Biochemist: How does a helical minibinder grip a strand surface where greasy isoleucines lie among acidic side chains and exposed backbone? The target is a YtkA-like domain-containing protein from Photobacterium.

Target: MLYKYMIITLLVLMNSPSMASSTLPVIVKTSQHNITAEPIELPIILNKIHSWVIHIDDTTGQPVQGLEFQIKGGMPAHQHGLPTQPQLINEPKPGEYIIDGVKFNMYGKWQIELIDLNPNSQFHHKIEFDLDHDNTK

Starting binder: DEEERELFIELMKEIRERFEELDEQGREPTEEDAKKIFDAMKEIMKENGVDDEEFLRAVMKVINYYYDYFRR

The two are predicted to dock like this:
């Protein structure tokens, strides 16, 4: 039971007011969900397929379990999508989702969308990540 | 279970690497290739005491993804 919980101290650090939005992990807070996303392996290498892990909690801090979503992506500054079609693989821990098949073929800002496969769901989130050719660690 | 999570991540990487190796040889994966990879992953699961059905389904999902991705 000891380790749930270094996260409590890190909440204080997350109150830093001047975050670089392009850093990893990517943190997205919406009215419905708190989302954290990062690659499983660093550095990110251009044109290499790799995996991401995504944590999804509701606003009360409870994990959002049982999601089935598709992944779409592209570059907002260009009319290009992801060069692959990433796939949600599993949820090995409550609210933790493993995505495989992620590949970036250009440096710059990428937008990744998570869209629930259930048509009655309103789960739709955007994750923005800036892939820097001088700083892909 | 954190050990099981770590094992899955390692198997996911191993599956990808095996399909990439076939692609580097210039040939498309066959159903036999996918079955051999699946059997190898099941053996590693057995060696690590993992027989969980959800784990196995996730392994299959990764295999099917790369089988479809590299087969054109």
């Amino acid at each position: 039971m000891l380790y749930k919980y270094m996260i409590i101290t890190l909440l204080v650090l997350m109150n830093s007011p001047s975050m670089a939005s392009s850093t990893l992990p990517v943190i997205v807070k919406t009215s419905q969900h708190n989302i954290t996303a990062e690659p499983i392996e660093l550095p990110i290498i251009l044109n290499k397929i790799h995996s991401w892990v995504i944590h999804i909690d509701d606003t009360t801090g409870q994990p959002v379990q049982g999601l089935e979503f598709q992944i779409k992506g592209g570059m907002p500054a260009h009319q290009h999508g992801l060069p692959t079609q990433p796939q949600l693989i599993n949820e090995p821990k409550p609210g933790e989702y493993i995505i495989d098949g992620v590949k970036f073929n250009m440096y710059g800002k990428w937008q990744i969308e998570l869209i629930d496969l259930n048509p009655n769901s309103q789960f739709h989130h955007k994750i923005e990540f800036d892939l820097d050719h001088d700083n892909t660690k | 279970d954190e050990e099981e999570r770590e094992l899955f991540i390692e198997l996911m990487k191993e599956i990808r690497e095996r399909f990439e190796e076939l692609d580097e040889q210039g040939r498309e994966p066959t159903e036999e290739d996918a079955k051999k990879i699946f059997d190898a992953m099941k053996e590693i699961m057995k060696e690590n005491g993992v027989d969980d059905e959800e784990f196995l389904r996730a392994v299959m999902k990764v295999i099917n993804y790369y089988y479809d991705y590299f087969r054109r």

Structural biologist: Every structure and binding effect here is computed, not measured. The binder starts with helices 1 and 3 across the target's Ile49, Ile89 and Ile98, while its Arg16 pairs with target Glu41 and Asp100. I identify target residues as such; all others are the binder's.

Biochemist: If we swap in R5S, K13F, A58G and Y65W, does the binder hold on any differently?

Structural biologist: Yes, it is predicted to hold better, becoming the best design so far. Helix 1 gives up salt bridges to target Glu96 and Glu41. On helix 3, Trp65 keeps tyrosine's hydrogen bond to the target's Gln85 backbone and also reaches target Ile49 and Thr84. The broader ring may help, but no substitution is isolated.

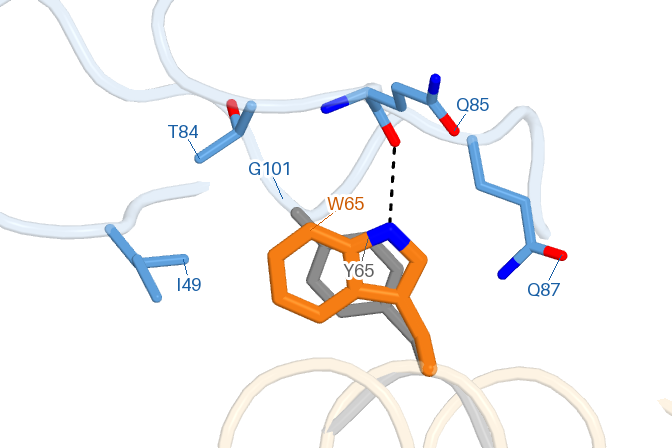
Y65W, with the old binder laid onto the new pose: old side chain gray, new orange, and target Ile49, Thr84, Gln85, Gln87 and Gly101 blue. Only one of the repeated predictions is pictured each time, with dashes for its possible hydrogen bonds; the description keeps to bonds found in a majority of the models.

Biochemist: Does the E54N mutant lose affinity?

Structural biologist: No, predicted affinity is preserved, and the substitution is set aside. Glu54 on helix 3 has no lasting contact, and asparagine only grazes target Asn90.

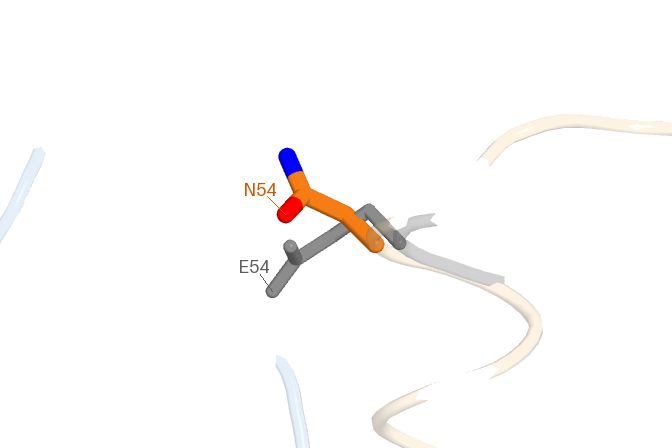
E54N, with no target residue near enough to draw.

Biochemist: Is M12V beneficial, detrimental or neutral?

Structural biologist: Detrimental in the prediction, so methionine stays. Met12 on helix 1 rests against target Ile98 and Asp100, whereas valine reaches only the aspartate. Glu2 also loses its salt bridge to target Lys93. In this setting, nothing seems to compensate for the shorter side chain.

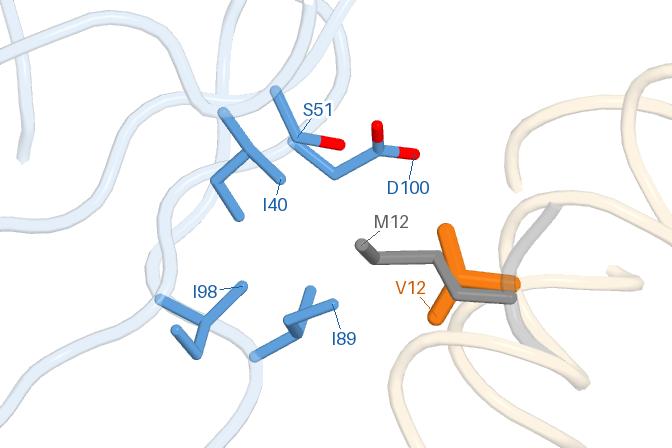
M12V beside target Ile89, Ile98 and Asp100.

Biochemist: With M12H, F13R, E17L and E20Q, is binding tightened or loosened?

Structural biologist: Greatly loosened, by the look of the prediction, and we discard them. Met12 and Phe13 lie against target Ile98 and Glu41, respectively. Making both polar may spoil helix 1's packing, but there is no reliable pose to inspect.

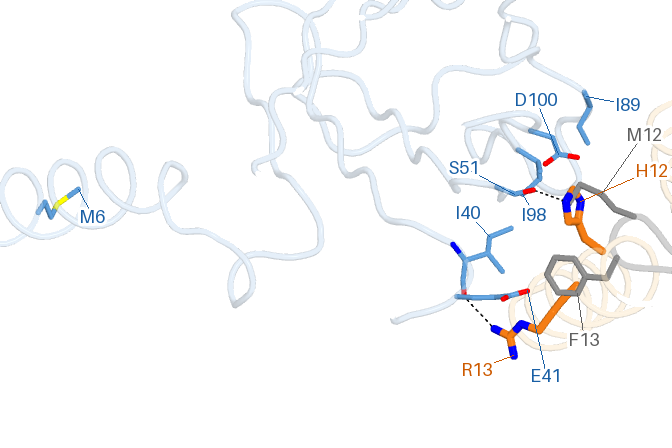
M12H and F13R with target Ile40, Glu41, Ile98 and Asp100.

Biochemist: Do S5D, I9L, F13Y and E17K make a stronger binder than the best design so far, or a weaker one?

Structural biologist: A weaker one, as modelled, so none is kept. Leu9 still meets target Ile40, but Tyr13 loses phenylalanine's contact with target Glu41. Asp5 only brushes target Lys93, which also loses its pairing with Glu2. Position 17 stays out of contact, so looser packing earlier in helix 1 may be responsible.

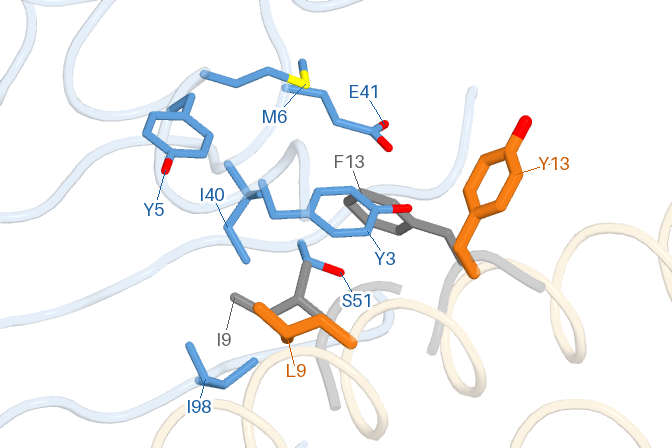
F13Y and I9L with target Ile40, Glu41 and Ile98.

Biochemist: Will the target be bound less tightly after F55I, Y66H and F70Y?

Structural biologist: No, more tightly in the prediction, and these helix 3 substitutions carry forward. His66 keeps tyrosine's hydrogen bond to target Asp100 but sheds its packing. Tyr70 skims target Ile49, and Ile55 has no steady partner. Lys61 even loses hydrogen bonds, so the contacts don't explain the gain.

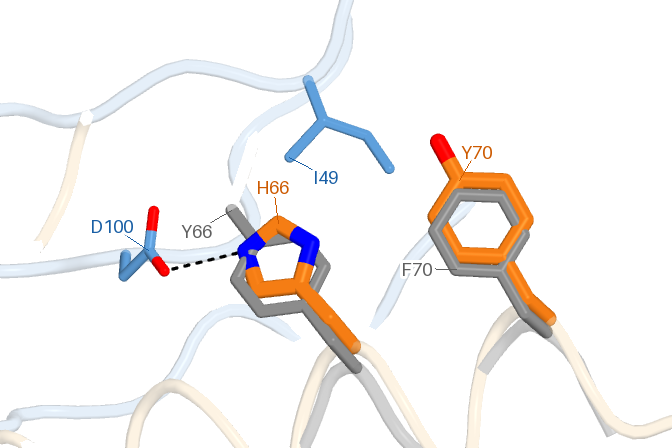
Y66H and F70Y beside target Ile49 and Asp100.

Biochemist: If we introduce E2D, E20Y and K61W, does the grip change?

Structural biologist: Yes, the predicted grip is far weaker, so we drop them. Glu2 and Glu20 form salt bridges with target Lys93 and Lys48, and Lys61 bonds to the target's Ile89 backbone. Disturbing these polar links could matter, though the mutant cannot be placed with confidence.

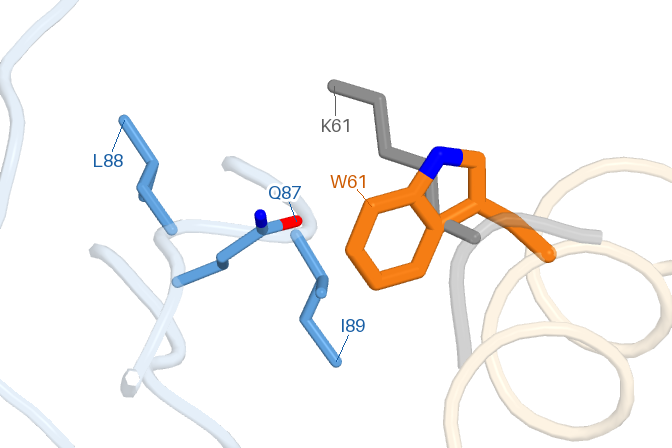
K61W with target Gln87, Leu88 and Ile89.

Biochemist: Does the mutant with M12R, F13N and W65E lose affinity?

Structural biologist: Yes, computed affinity falls sharply, and it is rejected. The replaced side chains cover the target's Ile98, Ile40 and Ile49, respectively. Charged or polar groups probably suit those greasy surfaces poorly, although the new arrangement is uncertain.

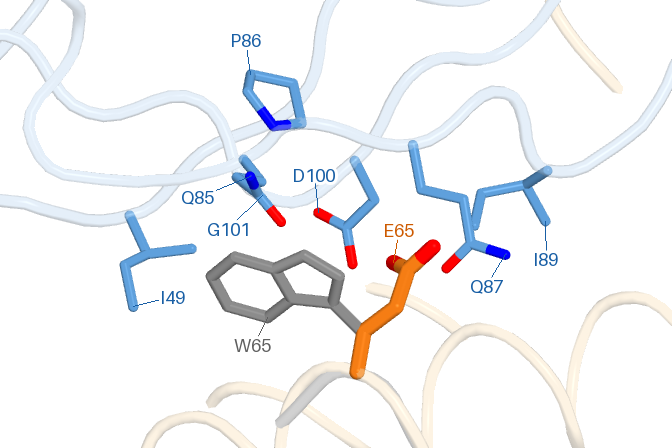
W65E laid onto the earlier design's pose, with target Ile49, Gln85, Asp100 and Gly101.

Biochemist: Which label fits E14K: beneficial, detrimental or neutral?

Structural biologist: Beneficial, as predicted, giving a new best design so far. Neither residue at this helix 1 position steadily touches the target, so contacts don't explain it. Reversing the charge might ease the approach to an acidic surface.

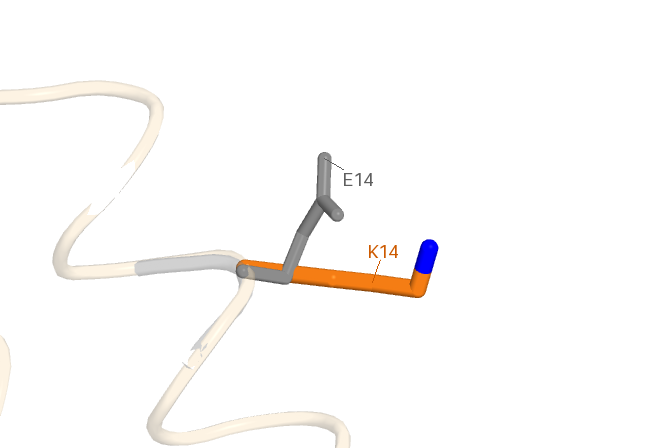
E14K, with no target residue close enough to show.

Biochemist: Do F13K, F38L and V62T tighten or loosen binding?

Structural biologist: Seemingly neither, in the model, so they aren't adopted. Lys13 keeps contact with target Glu41 but leaves target Ile40, which Ile9 picks up. Thr62, similar to valine in shape, still sits against target Ile89. Position 38, on helix 2, remains off the interface.

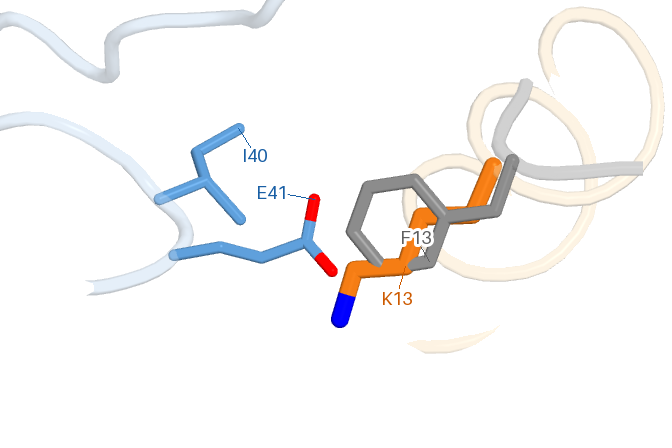
F13K beside target Ile40 and Glu41.

Biochemist: Is the binder stronger or weaker with F8N, V62M and Y69W?

Structural biologist: Much weaker, by prediction, and we leave them behind. Phe8 covers target Ile89 and Asn90, while Asn8 scarcely reaches the latter. Met62 stays on target Ile89, and Trp69 spreads further in a shifted pose but loses tyrosine's hydrogen bond to target Lys103. That wider contact apparently cannot offset the losses.

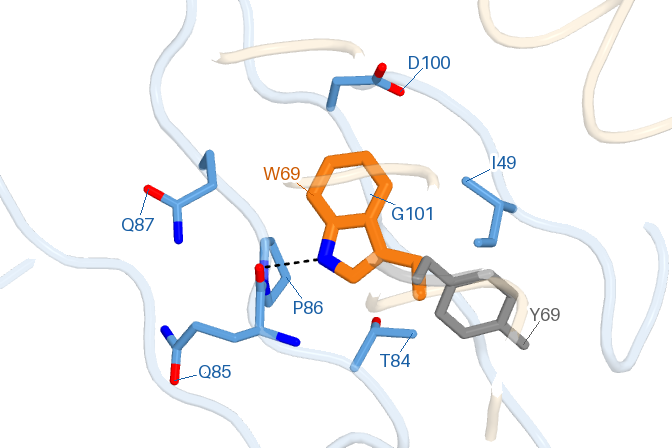
Y69W with target Ile49, Thr84, Gln85 and Asp100.

Biochemist: Is the target held less tightly after M12V, E54N and V62T together?

Structural biologist: No, it is predicted to be held more tightly, and all three are kept. Val12 trades methionine's contacts for target Ile89, which Thr62 also touches, while Ile9 takes up target Ile40 and Ile98. Asn54, unlike glutamate, hydrogen-bonds to the target's Asn90 and Glu91 backbone. Earlier, M12V alone hurts and E54N alone is neutral, so their value seems to depend on the surrounding sequence.

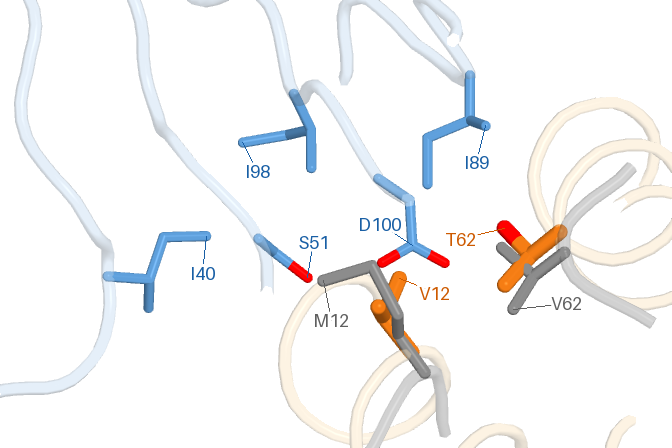
M12V and V62T with target Ile40, Ile89 and Ile98.

Biochemist: With I9K, G58K and K61E swapped in, does the binder hold differently?

Structural biologist: Yes, its modelled hold is far poorer, so none stays. Lys9 gains a salt bridge to target Glu96 but brings charge beside target Ile40 and Ile98. Lys58 puts bulk against target Asn90, and Glu61 loses lysine's contact with target Ile89. Any of these could contribute.

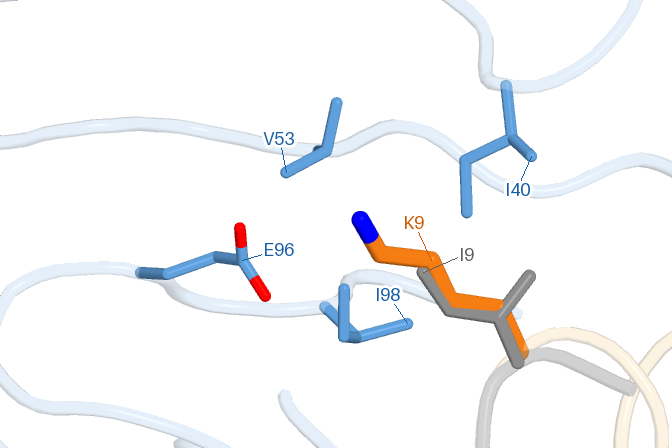
I9K among target Ile40, Val53, Glu96 and Ile98.

Biochemist: Do S5Y, I9W, K61M and W65N cost affinity?

Structural biologist: Yes, a large loss is predicted, and they are discarded. No dependable pose emerges. Large rings may not fit where Ser5 bonds to target Glu96 and Ile9 meets target Ile98, and asparagine probably cannot match Trp65's coverage of target Ile49.

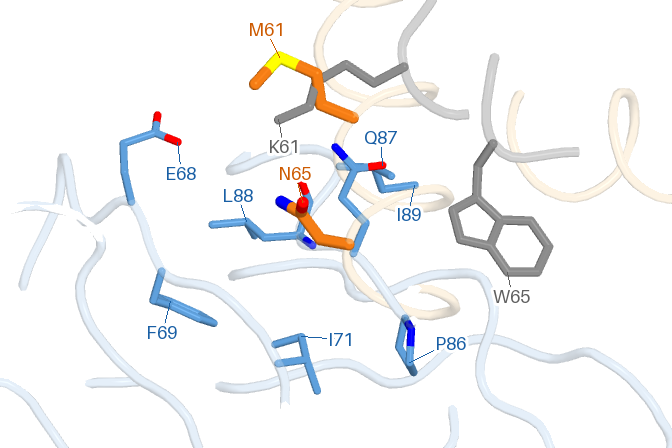
W65N and K61M laid onto the earlier design's pose, with target Pro86, Gln87, Leu88 and Ile89.

Biochemist: Would you call G58H beneficial, detrimental or neutral?

Structural biologist: Strongly detrimental in the model, so glycine remains. Gly58 on helix 3 just brushes target Ile89 and Asn90. Histidine hydrogen-bonds to both, but Asn54 loses its bonds to target Asn90 and Glu91, and Arg16 its bond to the target's Ile49 backbone. The new interactions appear to displace more useful ones.

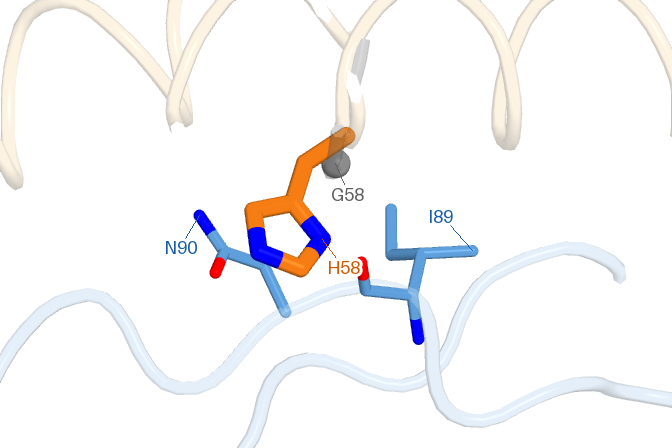
G58H beside target Ile89 and Asn90.

Biochemist: With R16Q, K61Y and W65L, does binding tighten or loosen?

Structural biologist: It is predicted to loosen greatly, so we keep none. Gln16 bonds to target Ser51 and Asp100 but forfeits arginine's salt bridge to target Glu41. Tyr61 stays against target Ile89. Leu65 lacks tryptophan's broad ring and NH donor, losing target Ile49, Thr84 and the Gln85 backbone bond. The changes at 16 and 65 may both matter.

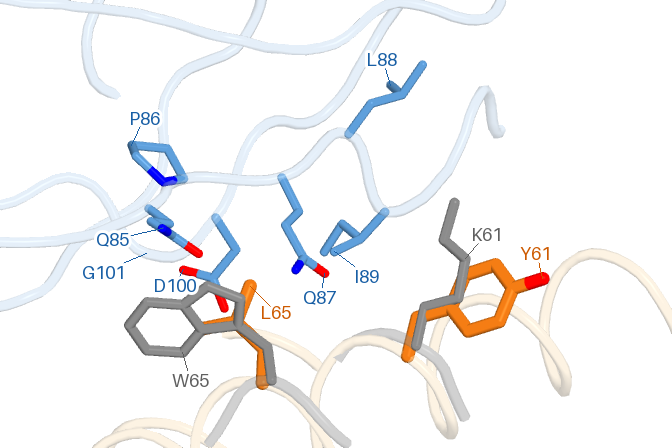
W65L and K61Y with target Gln85, Gln87, Ile89 and Gly101.

Biochemist: Will G58V leave the target less tightly bound?

Structural biologist: Yes, far less tightly by prediction, so it is rejected. Valine presses on target Ile89 and Asn90, which glycine merely skims. Again Asn54 loses its bond to target Asn90, and Arg16 its backbone bond. Since polar and greasy replacements both hurt, bulk is the likely problem.

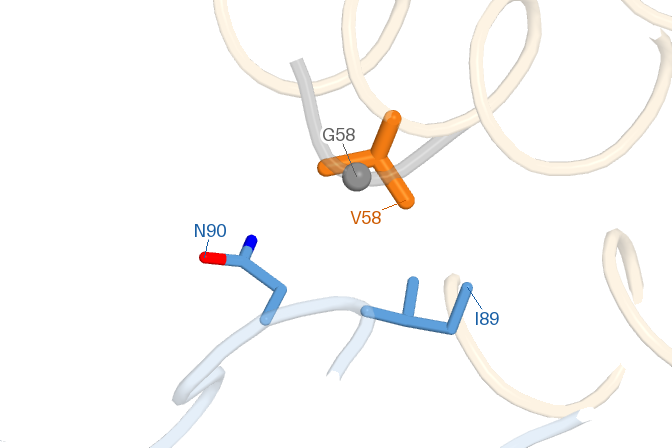
G58V beside target Ile89 and Asn90.

Biochemist: Which design comes out best overall?

Structural biologist: The one combining R5S, M12V, K13F, E14K, E54N, F55I, A58G, V62T, Y65W, Y66H and F70Y. It has a confidently modelled interface and is predicted to bind far better than the start.

Its sequence: DEEESELFIELVFKIRERFEELDEQGREPTEEDAKKIFDAMKEIMKENGVDDENILRGVMKTINWHYDYYRR

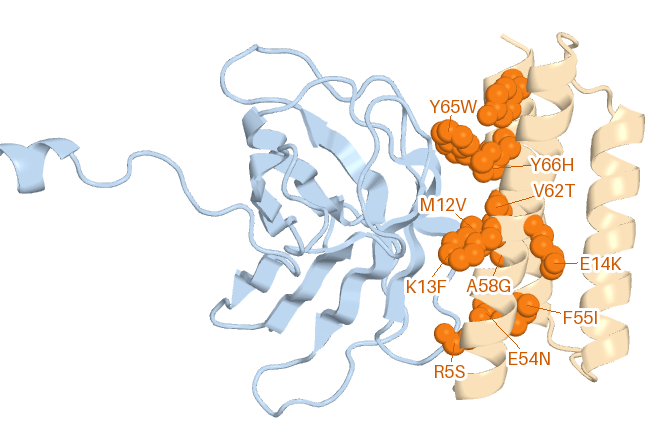
The final complex, target pale blue and binder pale orange, with side chains that differ from the start as orange spheres.

Biochemist: So what does this target want from a binder?

Structural biologist: The predictions favor hydrophobic side chains at 8, 9 and 12 over target Ile40, Ile89 and Ile98, with Lys61 and Thr62 alongside. They favor aromatics that also hydrogen-bond: Trp65 and Tyr69 over target Ile49 and Thr84, and His66 at target Asp100. Around these, Glu2, Arg16 and Glu20 complement target Lys93, Glu41 and Lys48, while Asn54 bonds to target Asn90.

Most of these preferences are inferred from grouped substitutions, as is the advice to avoid polar groups at 8, 9 and 12 or a smaller residue at 65. The clearest predicted lesson, from single substitutions, is to avoid bulk at 58, where glycine seems to let helix 3 sit close to the target's strand.